Scientist: The site on the mRNA interferase YafQ mixes greasy helix side chains, charged groups and the polar backbone of a strand. How does a nanobody cover such a surface while compensating for the water it displaces?

The target sequence is: MLKIRYSSAFKKDLKPFQHDKSAISVINTVLKLLVTGKPLPREYKEHSLKGNYIGYLECHGKPDLLLIYKRTEQEVFLYRVGSHAKLFKL

The starting nanobody is: EVQLVESGGGLVQPGGSLTLSCAASGFTVKDYTMAWYRQAPGKKRELVAGIIPFDMTYYMDSVKGRFTISRDNAKNSVYLQMNSLRAEDTAVYYCAAKDGIRPTEPYWGQGTLVTVSS

Computed backbone of the complex, before any changes:
Amino acid sequence: MLKIRYSSAFKKDLKPFQHDKSAISVINTVLKLLVTGKPLPREYKEHSLKGNYIGYLECHGKPDLLLIYKRTEQEVFLYRVGSHAKLFKL
Amino acid sequence: EVQLVESGGGLVQPGGSLTLSCAASGFTVKDYTMAWYRQAPGKKRELVAGIIPFDMTYYMDSVKGRFTISRDNAKNSVYLQMNSLRAEDTAVYYCAAKDGIRPTEPYWGQGTLVTVSS
Repeated sequence: MLKIRYSSAFKKDLKPFQHDKSAISVINTVLKLLVTGKPLPREYKEHSLKGNYIGYLECHGKPDLLLIYKRTEQEVFLYRVGSHAKLFKL
Repeated sequence: EVQLVESGGGLVQPGGSLTLSCAASGFTVKDYTMAWYRQAPGKKRELVAGIIPFDMTYYMDSVKGRFTISRDNAKNSVYLQMNSLRAEDTAVYYCAAKDGIRPTEPYWGQGTLVTVSS
């Protein structure tokens, strides 16, 4: 089981979701899968990011709810969570 | 000063239950990554369960469904409810705390011994 770390931005991103039981449940489900170190199920659409996020992965917890993270053999680092618009400022 | 004090360990029969407690001081458990680790004789210390801010939890496979990590912010404490105990759960159990944002070493408690034996 991998250790979990998170950025200050991730903690701040979570705050608006704290009373959204559906979003929190989905995020926690993805977290539980990530700590196994195994590939995510295909429905999460995990893929590599480019540009300023090189070295990070993204997955979709549900429509318009993305997690940005990276994994090593020892840990999961949670960087950001939120809508596509918020995370990429489109 | 950060301190973590574990309690609640003891001798229990297989199939029994035990609740471990971790009283924290010097920081607020609500804002930290809190975890339980265990170390059996001759084995490496292993992560058993964790809880991060907003009460998201995770467990090692062998304890999932049997152990529950929880937090009481009013008492600044973290708990491990252990049910359906097995001989393989025999270990010294450690509470660990880390500011999940800063890249620091975890703070560790002194440990509490759990022995599961017939």

Colleague: The structures and outcomes here are computed rather than measured, so real binding may differ. Numbering runs sequentially along each chain, without an antibody scheme. Every mutation is in the binder and is judged against the reference, the best design so far.

Scientist: Is the effect of glycine 100 to tryptophan on affinity positive, negative or null?

Colleague: Strongly negative, as predicted. In CDR3, Gly100 makes a backbone-to-backbone hydrogen bond with target Tyr6. The mutant has no reliable placement, perhaps because a bulky ring prevents that close approach.

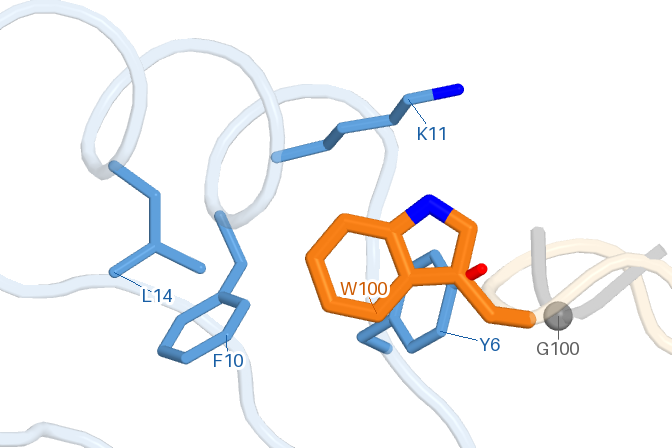
Glycine 100 to tryptophan, overlaid on the reference pose near target Tyr6 and Phe10, with the old residue gray, the new orange and the target blue. Dashes in these pictures mark polar contacts in a single prediction; the text goes by what most predictions agree on, which may be fewer bonds.

Scientist: Could threonine 57 to tyrosine give a tighter hold?

Colleague: No, the predicted hold is far looser. Thr57 in CDR2 has a backbone hydrogen bond to target Asn28. Tyrosine may crowd that spot, though the mutant's pose is too uncertain to tell.

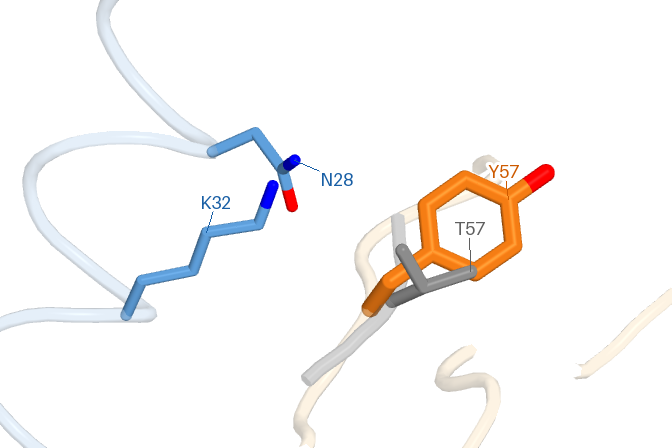
Threonine 57 to tyrosine, overlaid on the reference pose beside target Asn28 and Lys32.

Scientist: Would methionine 56 to isoleucine cost the binder grip?

Colleague: No, its modelled grip stays about the same. Both side chains at this CDR2 position touch target Leu14, Ile27 and Asn28, and isoleucine adds Ile24. Either hydrophobic shape seems acceptable, and methionine stays.

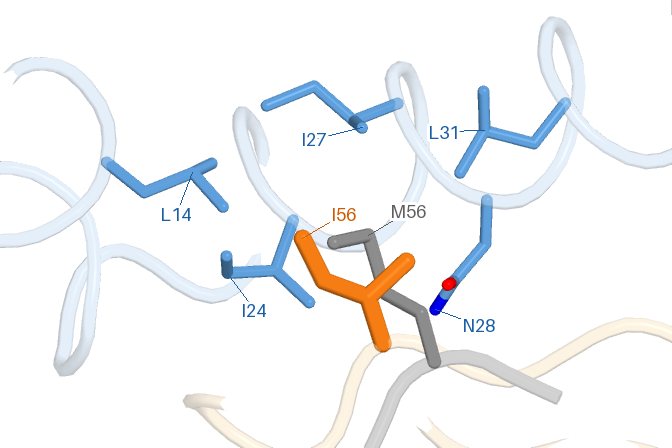
Methionine 56 to isoleucine among target Leu14, Ile24, Ile27 and Asn28.

Scientist: Is the binder worse than the reference after phenylalanine 54 to tryptophan?

Colleague: Yes, it is predicted to bind worse. Phe54 in CDR2 rests against target Leu14, Lys15 and Gln18. The mutant cannot be placed confidently, so the double ring may be too large.

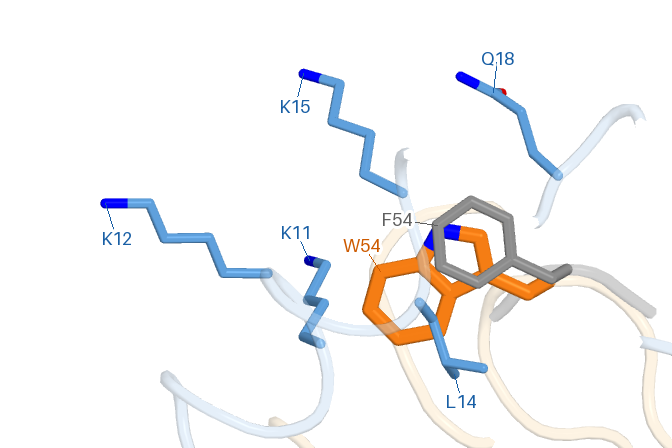
Phenylalanine 54 to tryptophan, overlaid on the reference pose near target Leu14, Lys15 and Gln18.

Scientist: How would you evaluate isoleucine 52 to tyrosine?

Colleague: Predicted affinity falls sharply. Ile52 in CDR2 leans against target Tyr6, and no dependable pose emerges after the mutation. The space may suit only a more compact side chain.

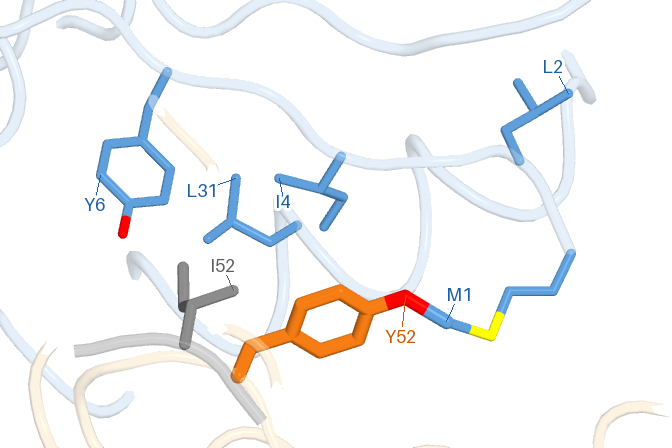
Isoleucine 52 to tyrosine near target Ile4, Tyr6 and Leu31.

Scientist: Is isoleucine 101 to leucine positive, negative or null for affinity?

Colleague: Strongly negative in the prediction. Ile101 in CDR3 contacts target Tyr6 and Ser8, whereas the mutant's position is uncertain. The contacts don't explain so large a cost for shifting a branch.

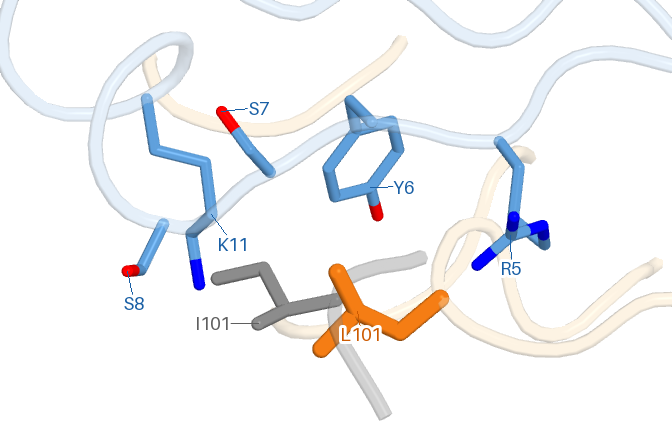
Isoleucine 101 to leucine beside target Tyr6, Ser7 and Ser8.

Scientist: Could glycine 100 to aspartate tighten the hold?

Colleague: No, a much looser hold is expected. The pose that pairs this backbone with target Tyr6 is no longer trustworthy. Since tryptophan also fails, glycine's smallness or backbone freedom probably matters.

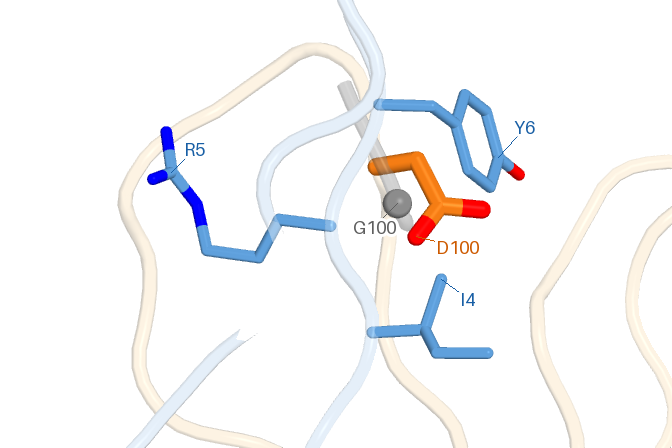
Glycine 100 to aspartate, overlaid on the reference pose along target Ile4, Arg5 and Tyr6.

Scientist: Would a tyrosine 32 to lysine mutant lose grip?

Colleague: Yes, its predicted grip loosens greatly. Tyr32 in CDR1 only grazes target Tyr6, yet the mutant finds no convincing pose. That contact explains little, but the ring might support the binder's own loops.

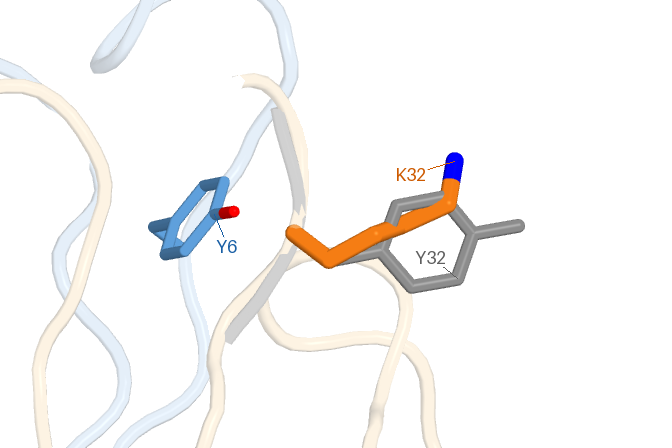
Tyrosine 32 to lysine, overlaid on the reference pose near target Tyr6.

Scientist: Does phenylalanine 54 to tyrosine make a worse binder?

Colleague: No, it is predicted to bind better and becomes the reference. The ring still meets target Leu14, Lys15 and Gln18. Binder Thr33 gains a hydrogen bond to target Tyr6, and binder Asp99 a backbone one, while binder Pro53 loses target Lys11. The benefit may come indirectly, through altered seating.

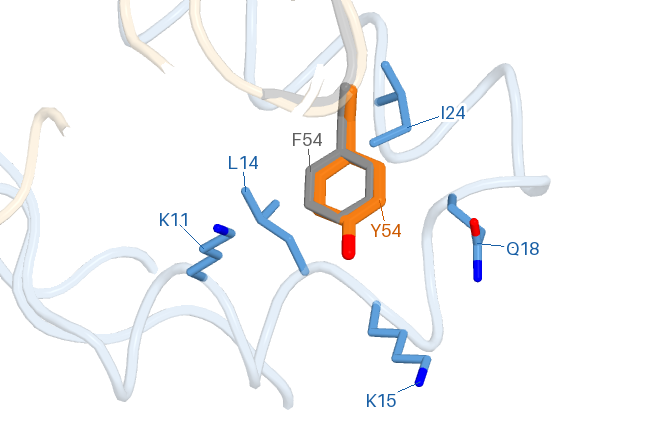
Phenylalanine 54 to tyrosine beside target Leu14, Lys15 and Gln18.

Scientist: What does lysine 98 to glutamate do to affinity?

Colleague: Computed affinity rises greatly, and Glu98 joins Tyr54 in the reference. Lysine at this CDR3 position has no lasting partner, but glutamate forms a salt bridge with target Lys3, plausibly turning repulsion into attraction. Binder Ile101 gains a backbone hydrogen bond to target Arg5, target Leu31 trades binder Tyr58 for Met56, and binder Thr33 loses its bond.

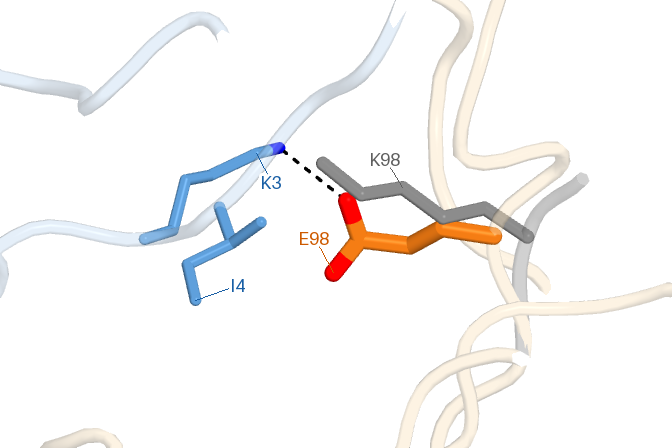
Lysine 98 to glutamate near target Lys3 and Ile4.

Scientist: Is the effect of isoleucine 101 to asparagine positive, negative or null?

Colleague: Negative for predicted affinity. Isoleucine's packing against target Tyr6 and Ser8 and its backbone bond to Arg5 give way to hydrogen bonds with the Tyr6 and Ser8 backbones. Even with new contacts from binder Asp31 and Glu98, these apparently don't repay the loss.

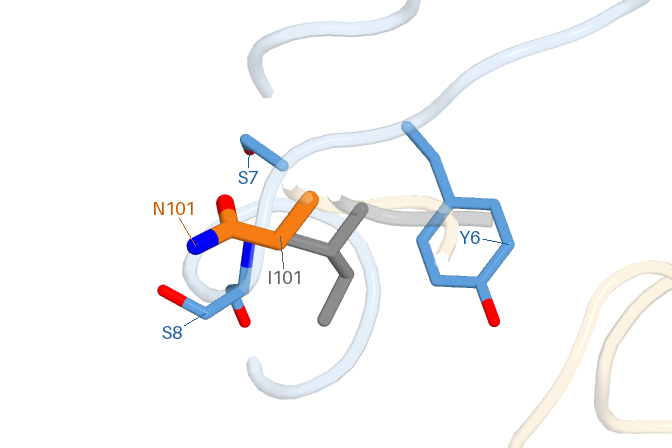
Isoleucine 101 to asparagine beside target Tyr6, Ser7 and Ser8.

Scientist: Could isoleucine 101 to tyrosine give a tighter hold?

Colleague: No, the modelled hold stays similar, so isoleucine remains. Tyrosine keeps the bond to target Arg5 and the packing against Tyr6 and Ser8, adding Ser7. Given leucine's result, shape seems to matter beyond greasiness.

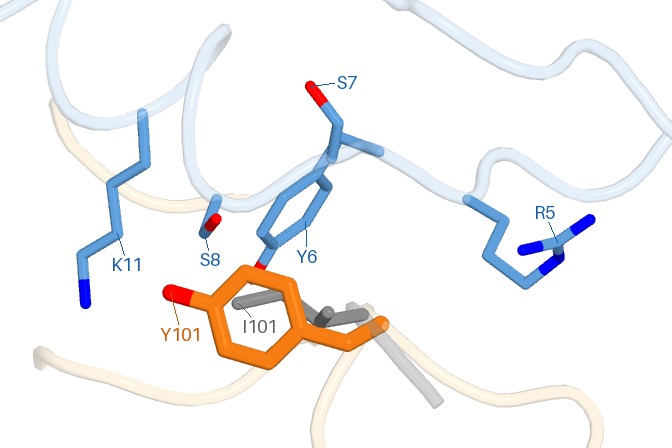
Isoleucine 101 to tyrosine along target Arg5, Tyr6, Ser7 and Ser8.

Scientist: Would aspartate 55 to proline loosen the grip?

Colleague: Yes, the predicted grip is far weaker. Asp55 in CDR2 merely brushes target Asn28, and proline makes no persistent contact. The cause may lie in the loop's own shape.

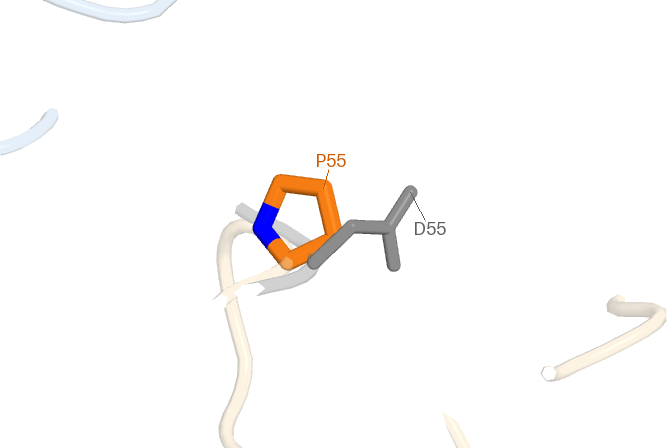
Aspartate 55 to proline, with no target residue close enough to draw.

Scientist: Is the binder worse than the reference after tyrosine 54 to histidine?

Colleague: Yes, it is expected to bind worse. Histidine keeps target Leu14 and Gln18 but loses Lys15, although binder Thr33 regains its bond to target Tyr6. The smaller, more polar ring probably covers the helix less well.

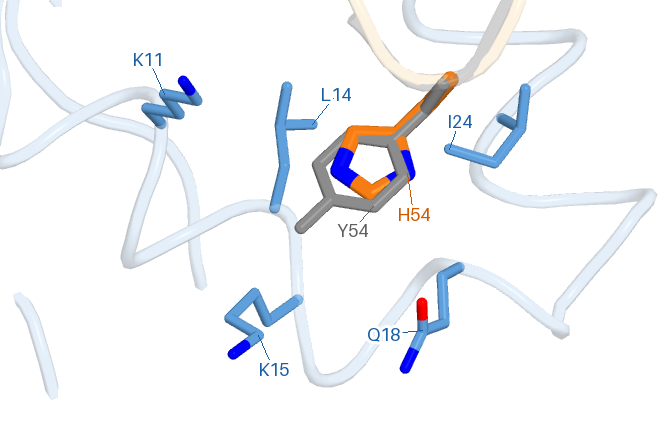
Tyrosine 54 to histidine beside target Leu14, Lys15 and Gln18.

Scientist: How do you assess aspartate 55 to leucine?

Colleague: Predicted affinity drops steeply. A faint contact with target Asn28 becomes one with Ile24, while binder Tyr58 and Met60 lose target Val35 and Met1, respectively. Together with proline, this suggests that aspartate helps organize CDR2.

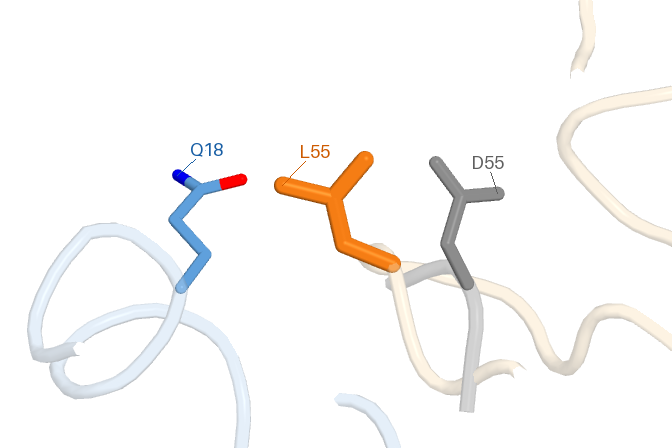
Aspartate 55 to leucine near target Gln18.

Scientist: Is tyrosine 59 to arginine positive, negative or null for affinity?

Colleague: Essentially null in the prediction, so tyrosine stays. Either residue at this CDR2 position only skims target Met1, which may be why the exchange matters little.

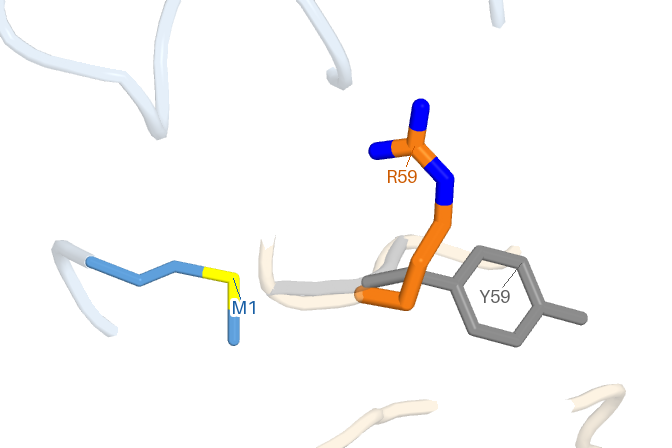
Tyrosine 59 to arginine near target Met1.

Scientist: Could proline 53 to leucine tighten the hold?

Colleague: Yes, a tighter hold is predicted, making this the reference. Pro53 in CDR2 touches target Tyr6, whereas leucine also reaches Phe10, Lys11 and Leu14, probably filling hydrophobic space between strand and helix. Binder Tyr54 gains target Ile24, while binder Ile52 and Met56 lose target Tyr6 and Leu14, respectively.

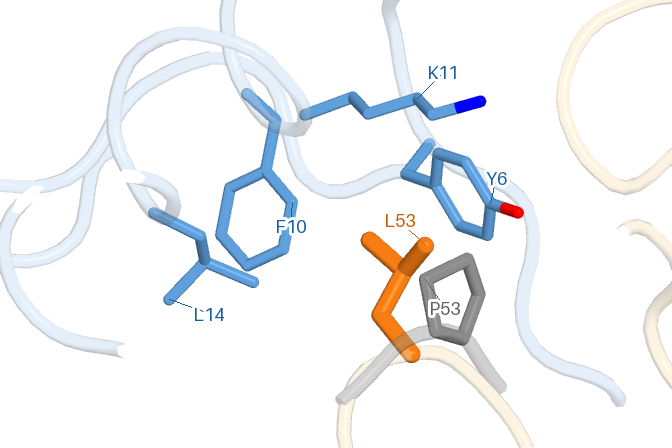
Proline 53 to leucine among target Tyr6, Phe10, Lys11 and Leu14.

Scientist: Which design is best overall?

Colleague: The one combining Leu53, Tyr54 and Glu98, which has a confidently modelled interface and is predicted to bind far better than the start.

Its sequence is: EVQLVESGGGLVQPGGSLTLSCAASGFTVKDYTMAWYRQAPGKKRELVAGIILYDMTYYMDSVKGRFTISRDNAKNSVYLQMNSLRAEDTAVYYCAAEDGIRPTEPYWGQGTLVTVSS

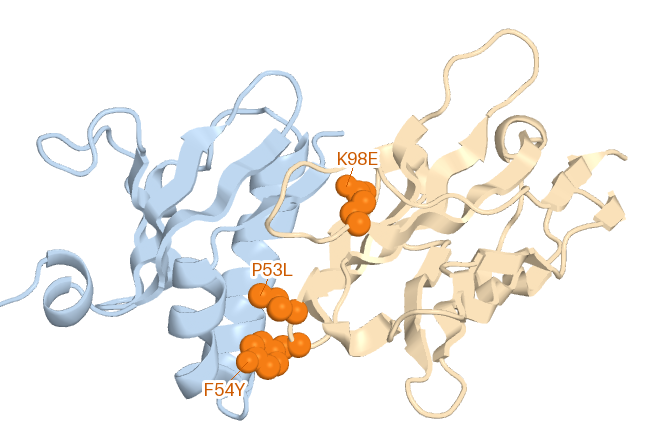
The whole final complex, with the target pale blue, the binder pale orange and side chains that differ from the start as orange spheres.

Scientist: So what does this target want from a binder?

Colleague: Against the target's helices, the predictions favor a largely hydrophobic CDR2: leucine at 53, tyrosine at 54, and methionine or isoleucine at 56, with Thr57 keeping its backbone bond to target Asn28. Binder Tyr58 and the framework residues Leu47 and Met60 cover target Met1, though no mutant tests them.

Along the target's strand, they favor glutamate at binder position 98 opposite target Lys3, glycine at 100 for backbone pairing with target Tyr6, and isoleucine or tyrosine at 101 to preserve both packing and hydrogen bonding.

In the binder, they disfavor tyrosine's bulk at 52 or 57, tryptophan or histidine at 54, added side chains at 100, and leucine or asparagine at 101. They also favor keeping Tyr32 and Asp55, which hardly touch the target but may hold the binding loops in shape.